Side-chain edits in a minibinder against Hymenobacter DinB

An arginine projects from a strand of the damage-inducible protein DinB of Hymenobacter, and in the starting design acidic side chains of a 73-residue helical minibinder gathered around it. The rest of the site on this target comprised loops and helices bearing hydrophobic and polar side chains.

Target sequence: MHTSSLQQNILAELDHELAVTRKVLARVPEDQFQYQPHPKSMKLGQLASHIVNLLAFKQLFVDKDERDFLDTNAPKPGPSPTTSAELLARFDQYSASLRQALQASDDEKLTQPFQLRRGEQVLMNRPKGAALRIMGLNHSIHHRGQLTVYLRLLDIPVPGVYGPSADETGSF

Starting binder sequence: GEFERLKDEARRVAARLDEGESEQSVAKQLGVIFMQAINVLGDAQEVYEKMKEALPGLDDADFNIAYFNYQFQ

Structure prediction before any mutation:
Amino acid sequence: MHTSSLQQNILAELDHELAVTRKVLARVPEDQFQYQPHPKSMKLGQLASHIVNLLAFKQLFVDKDERDFLDTNAPKPGPSPTTSAELLARFDQYSASLRQALQASDDEKLTQPFQLRRGEQVLMNRPKGAALRIMGLNHSIHHRGQLTVYLRLLDIPVPGVYGPSADETGSF
Amino acid sequence: GEFERLKDEARRVAARLDEGESEQSVAKQLGVIFMQAINVLGDAQEVYEKMKEALPGLDDADFNIAYFNYQFQ
Repeated sequence: MHTSSLQQNILAELDHELAVTRKVLARVPEDQFQYQPHPKSMKLGQLASHIVNLLAFKQLFVDKDERDFLDTNAPKPGPSPTTSAELLARFDQYSASLRQALQASDDEKLTQPFQLRRGEQVLMNRPKGAALRIMGLNHSIHHRGQLTVYLRLLDIPVPGVYGPSADETGSF
Repeated sequence: GEFERLKDEARRVAARLDEGESEQSVAKQLGVIFMQAINVLGDAQEVYEKMKEALPGLDDADFNIAYFNYQFQ
């Protein structure tokens, strides 16, 4: 009959994926932040910071009905973390804030539209839950996949994501 | 160097607004340039600040849409 709500399913997904993402971010060494596997690719610190900053945009999809780029209060990028400890602390801060906002929501709220706008021009119009999952969560998982390749290229052990990694099947 | 080249390219792309190119098209092209610049400098905040300084005639909304396009790459 009733098993779970949209909000409960997204919250469970978020909790799982953020825990996995944290394991991967915890492997990022600050002395390698400048590592760049190709000139057209992000540097390691840039990629890790990007994953963290996406959590702030995920909260926007839950708390607001719209983002209007004509609004002079548009978010600006803050300074990037310069240490691994700062990176993880910011991840934890943004994760807790997003989780709290999602916990305070409900299915009715998550089915309401979220709009990206330029004044009267609508750039995106999707239910809040869908916007959160497509543009926020799935986007961060995409970049997490990139991050594990960076770790591999640097000979850093890669934690299991959806199953054990090659580093977890044999202890050496 | 490469960042200065990217700034010059951004100025040329932004100037196409005066030639009648759409705001949407210009914002997309600037998003690609911003991504390339961030890859060069390794700091999104530094690129944001330096590109905003380099493009003083660009509407804040168009600049922020271009920067937002990077974040969804």

The structures and binding effects described here, however plausible, were computed and not measured. Each variant was made from, and compared with, the best design up to that point, called the parent sequence.

The first edit, F72→K, replaced a phenylalanine in the binder's fourth helix that rested against target M135. Compared with the parent sequence, it produced looser predicted binding. The variant could not be placed reliably on the target, perhaps because a charged amine is costly to bury against methionine.

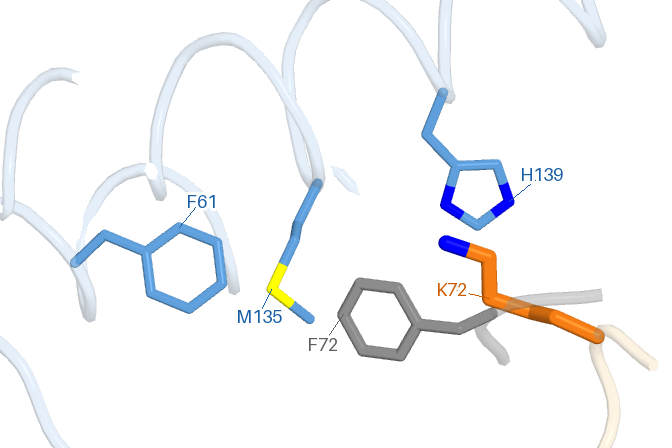
F72→K overlaid on the parent pose near target F61, M135 and H139, with the old side chain gray, the new one orange and target residues blue. Dashes in these pictures mark polar contacts in a single prediction; a bond that most other predictions lack is treated as absent in the text.

Q73→H changed the binder's terminal residue, which only grazed target H139 and H143. With this edit, the modelled hold on the target loosened. No dependable pose emerged, and the faint original contacts did not explain the loss.

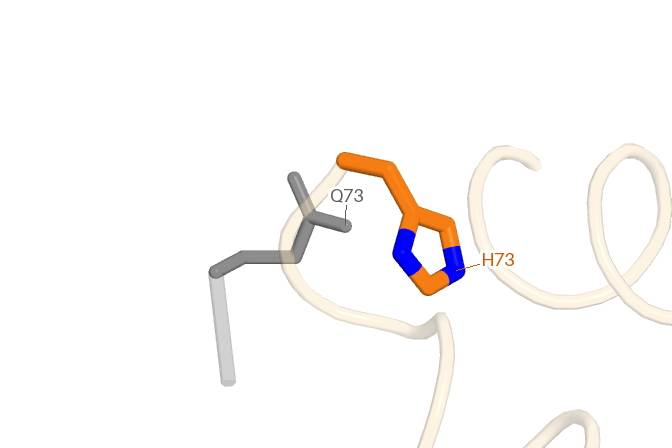
Q73→H overlaid on the parent pose, with no target residue near enough to draw.

A44→Q lengthened an alanine in the binder's third helix that scarcely reached target P77. All told, this variant was predicted to bind more strongly, and it became the parent sequence. The glutamine packed against P77 and hydrogen-bonded to target N53 and the backbone of G78, while its own backbone bonded to target S80. Nearby, binder N39 shifted its hydrogen bonds from target Q36 and K40 to S41 and K43, and binder V40 lost its bond to K43. The longer polar side chain probably bridged a gap that alanine had left open.

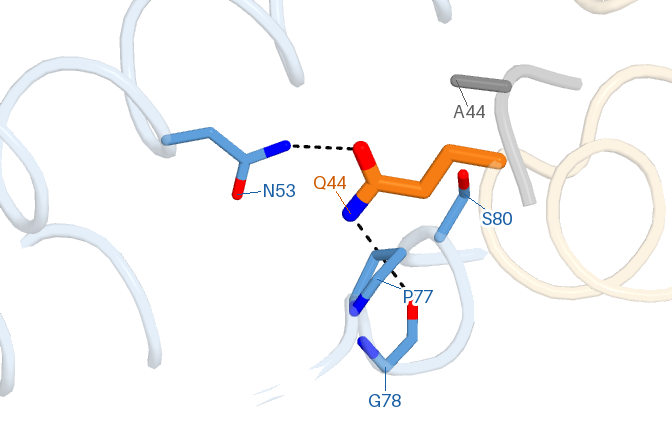
A44→Q with target N53, P77, G78 and S80.

Y48→R removed a third-helix tyrosine that lay against target K76 and P77. The edit greatly weakened predicted binding and left the pose uncertain. Aromatic rings pack well on proline and on the hydrocarbon stem of lysine, so arginine may have sacrificed that fit while bringing like charges together.

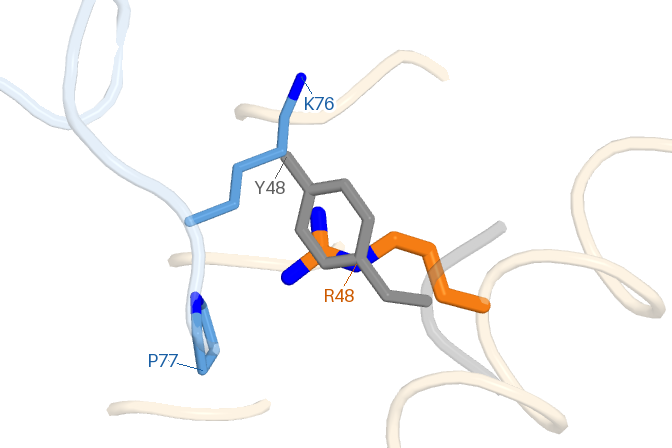
Y48→R with target K76 and P77.

N39→T altered a second-helix asparagine that touched target M42 and hydrogen-bonded to S41, K43 and Q46. Relative to the parent sequence, it produced far looser computed binding, with no reliable placement. Threonine, shorter and branched, probably could not reproduce the bonds between the asparagine amide and the backbone of the target loop.

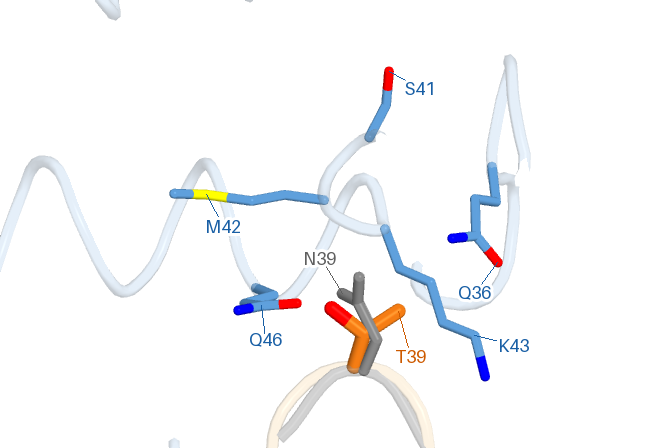
N39→T overlaid on the parent pose, with target Q36, S41, M42, K43 and Q46.

D43→Y put an aromatic ring in place of a binder loop aspartate that hydrogen-bonded to the backbone of target S80. With this edit, the predicted hold loosened sharply. The model settled on no clear arrangement, but a bulky ring would seem a poor substitute for a compact carboxylate so close to the target's main chain.

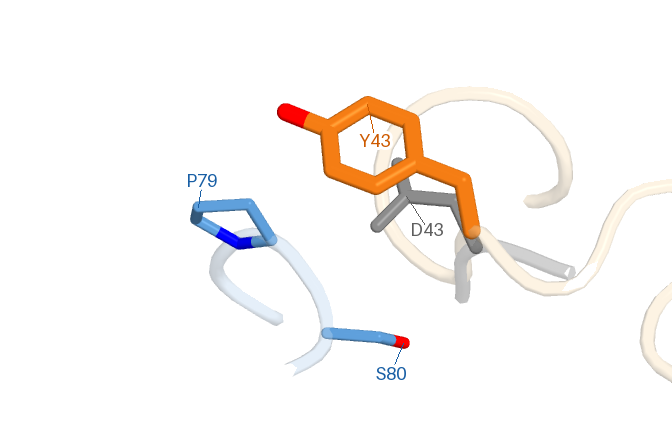
D43→Y overlaid on the parent pose, with target P79 and S80.

A61→V enlarged a fourth-helix alanine nestled against target F69, L70 and R118. Overall, the variant was expected to bind much more weakly, and its contacts could not be assigned. There may have been no room for two more methyl groups, and valine also suits a helix less well than alanine.

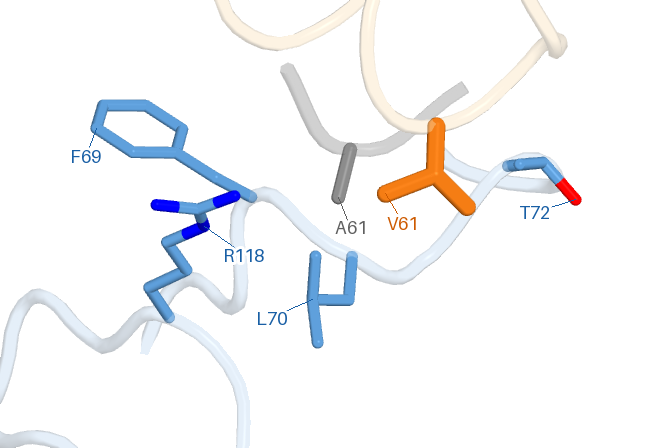
A61→V with target F69, L70, T72 and R118.

D60→Q neutralized an aspartate at the start of the binder's fourth helix that had no lasting contact with the target. It greatly weakened modelled binding and gave no trustworthy pose. Contacts did not explain this result, although aspartate often stabilizes the first turn of a helix and may have done so here.

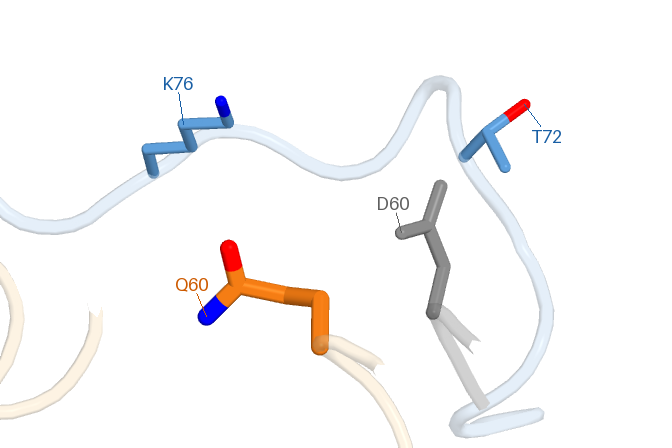
D60→Q with target T72 and K76.

A61→F placed a large ring where the binder's alanine met target F69, L70 and R118. Against the parent sequence, it produced far looser predicted binding, again without a well-defined complex. Together with the valine result, this suggested that small size mattered more here than added hydrophobic surface.

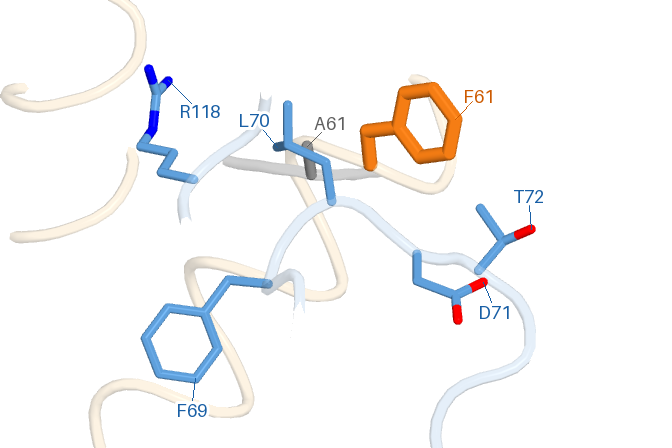
A61→F with target F69, L70, D71, T72 and R118.

F68→Y added a hydroxyl to a fourth-helix phenylalanine lying among target F57, F69 and L116. With that addition, the computed hold loosened greatly, and the binder's position became uncertain. A buried hydroxyl needs both space and a hydrogen-bond partner, and this nonpolar patch may have offered neither.

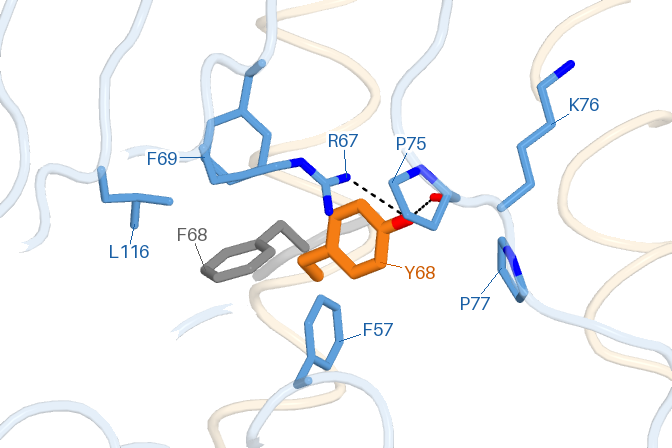
F68→Y with surrounding target residues, including F57, R67, F69 and L116.

F72→M exchanged a ring for a flexible nonpolar chain at a binder position that, in the current parent sequence, contacted target F57, F61, M135 and H139. All told, the variant was predicted to bind much more strongly, and the edit was carried forward. Methionine kept the packing on F57 and M135, and binder D43 gained contact with target P79. Since the new residue touched fewer neighbors, the benefit probably lay in fit: methionine could adapt to the surface better than a rigid ring, without the charge of lysine.

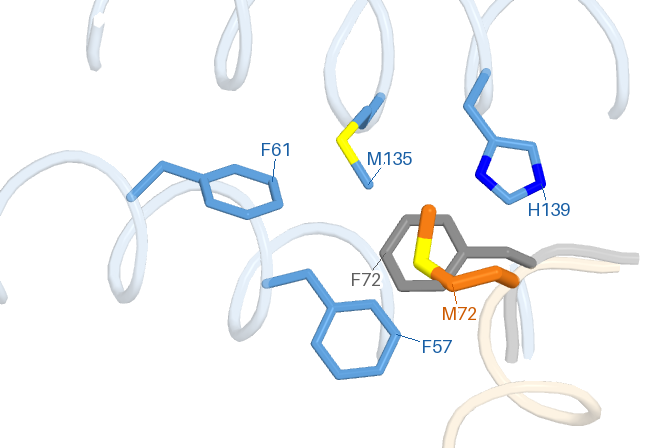
F72→M with target F57, F61, M135 and H139.

D62→E extended a fourth-helix aspartate that formed a salt bridge with target R118. The edit left predicted binding essentially unchanged and was not retained. Glutamate only brushed the arginine, and binder A61 and I65 also lost their packing against it. The contacts did not show why this cost so little, though nearby binder D59 may have satisfied the arginine's charge.

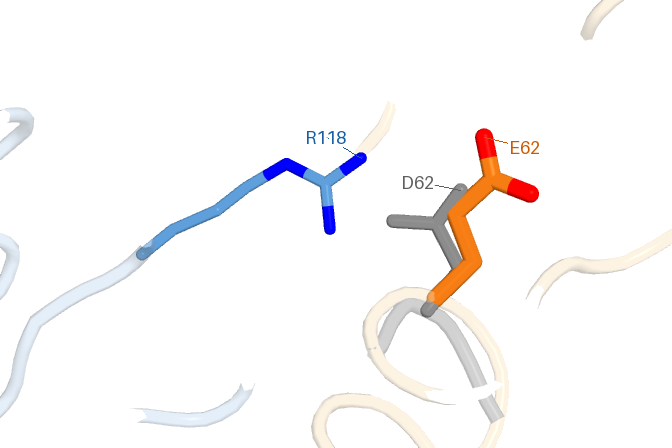
D62→E with target R118.

Q73→M replaced the binder's terminal glutamine, whose backbone by now hydrogen-bonded to target H50, H139 and H143. Compared with the parent sequence, it produced tighter modelled binding, and it was kept. Methionine made the same backbone bonds, so the contacts did not account for the gain. A flexible nonpolar side chain may simply have suited these surroundings better than glutamine or histidine.

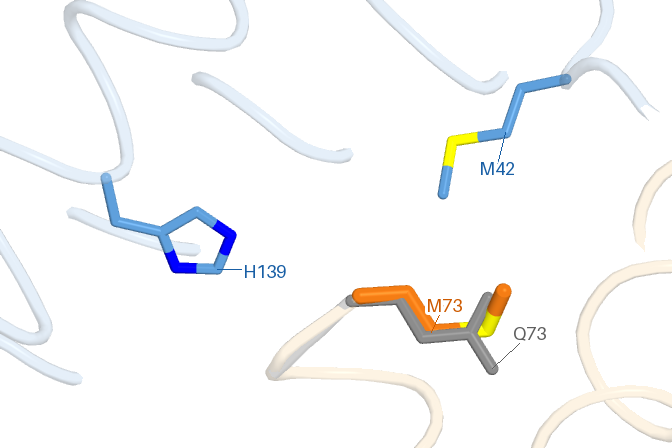
Q73→M with target M42 and H139.

F68→P removed the binder ring that now packed against target F57, F69, L116 and M135. With proline there, the expected hold loosened drastically, and no convincing pose was found. Proline lacks the amide hydrogen that a helix requires, so it probably distorted the fourth helix as well as vacating the hydrophobic patch.

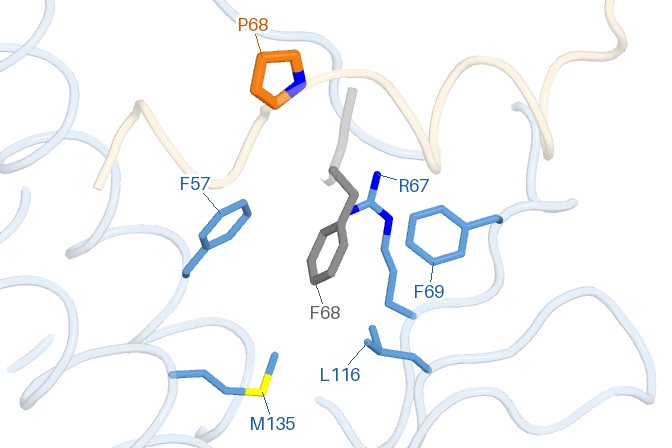
F68→P overlaid on the parent pose, with target F57, R67, F69, L116 and M135.

N64→Q lengthened a fourth-helix asparagine that made only glancing contact with target R67 and F69. On balance, the variant was predicted to bind about as well as the parent sequence, which stayed in place. Glutamine hydrogen-bonded to R67 and packed against F69, but binder A61 lost contact with target L70. The gains and the loss may have cancelled.

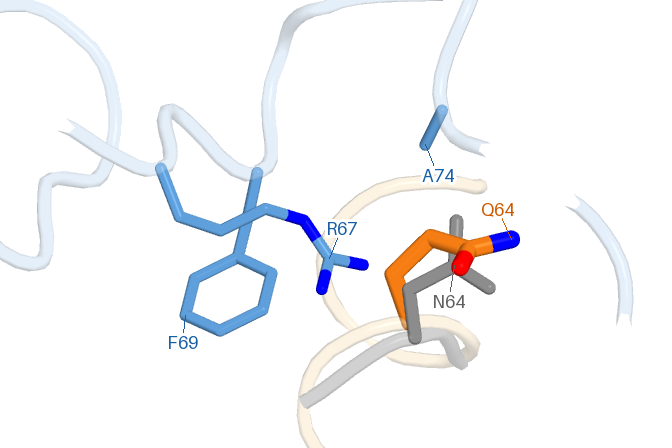
N64→Q with target R67, F69 and A74.

D43→T changed the binder loop aspartate that lay against target P79 and bonded to the backbone of S80. It greatly weakened computed binding. Threonine touched S80 without making that hydrogen bond. Binder M35 and N39 lost their backbone bonds to target Q46, and N39 lost its packing on target M42, although binder G42 gained a bond to Q46 and binder E23 a salt bridge with target R118. As with tyrosine, losing the carboxylate probably removed an anchor for this part of the binder.

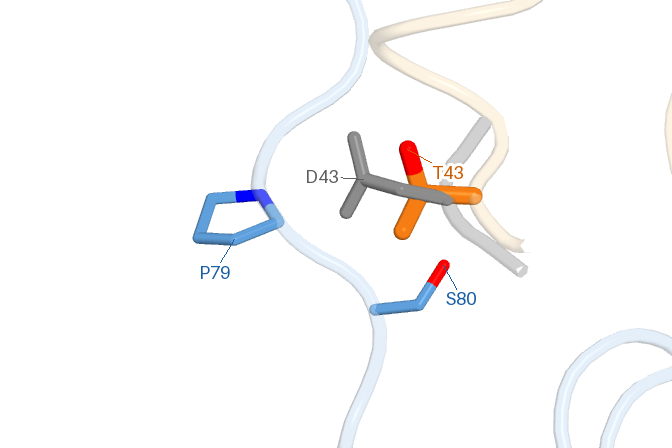
D43→T with target P79 and S80.

Q45→I replaced a third-helix glutamine lying across target G78 and P79. Set against the parent sequence, it produced far looser predicted binding and no secure pose. Isoleucine branches next to the backbone and may have fitted poorly against this closely approaching loop.

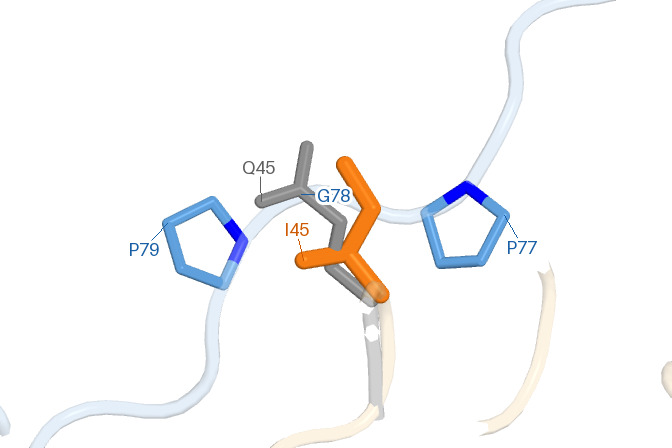
Q45→I overlaid on the parent pose, with target P77, G78 and P79.

Q45→V put a smaller branched residue in place of the same glutamine over target G78 and P79. With valine, the modelled hold loosened. Packing on both residues persisted, but binder D43 lost its contacts with target P79 and S80, and binder N39 lost its bond to target Q46. Branching seemed to displace the neighboring anchors, with valine perhaps costing less than isoleucine because it was smaller.

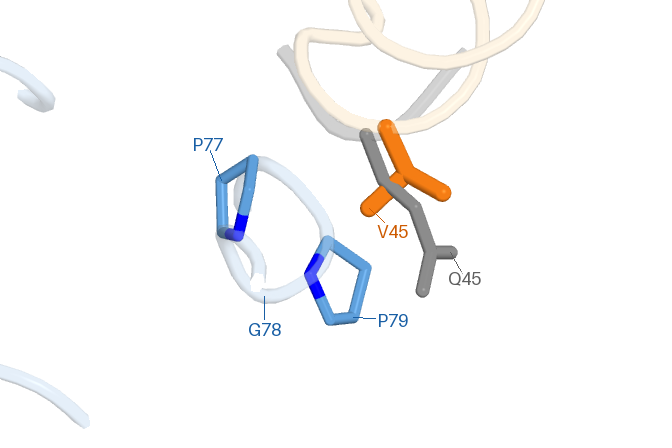
Q45→V with target P77, G78 and P79.

The best design of the series was A44→Q + F72→M + Q73→M. It was predicted to bind far more strongly than the starting design, through a confidently modelled interface.

Final binder sequence: GEFERLKDEARRVAARLDEGESEQSVAKQLGVIFMQAINVLGDQQEVYEKMKEALPGLDDADFNIAYFNYQMM

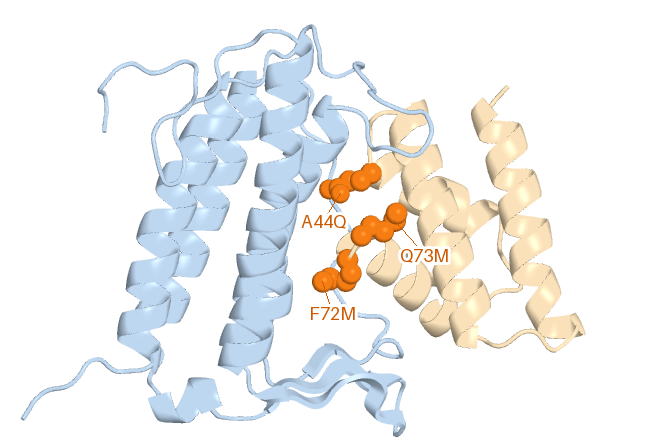
The final complex, with the target pale blue, the binder pale orange and the side chains that differ from the start as orange spheres.

Along the target's loops, the predictions favored polar side chains of a particular reach: asparagine at binder position 39 for the backbone of target S41 and K43, aspartate at 43 for the backbone of target S80, and glutamine at 44 for target N53 and G78. Binder Q45 and Y48 covered the target stretch from K76 to P79 with an unbranched chain and an aromatic ring.

On the hydrophobic patch around target F57, F69, L116 and M135, the predictions favored phenylalanine at binder position 68 and methionine at 72, with a small alanine at 61 beside target F69 and L70. Methionine was also preferred at binder position 73, where the backbone met the target's histidines. Binder D59 and D62 paired with target R118, and binder I65 packed against it, although position 62 tolerated glutamate, just as 64 tolerated glutamine.

In the binder, the predictions argued against branching near the backbone at 39, 43, 45 and 61, bulky rings at 43 and 61, positive charge at 48 and 72, tyrosine or proline at 68, and histidine at 73. They also favored keeping binder D60, even though it made no steady contact with the target.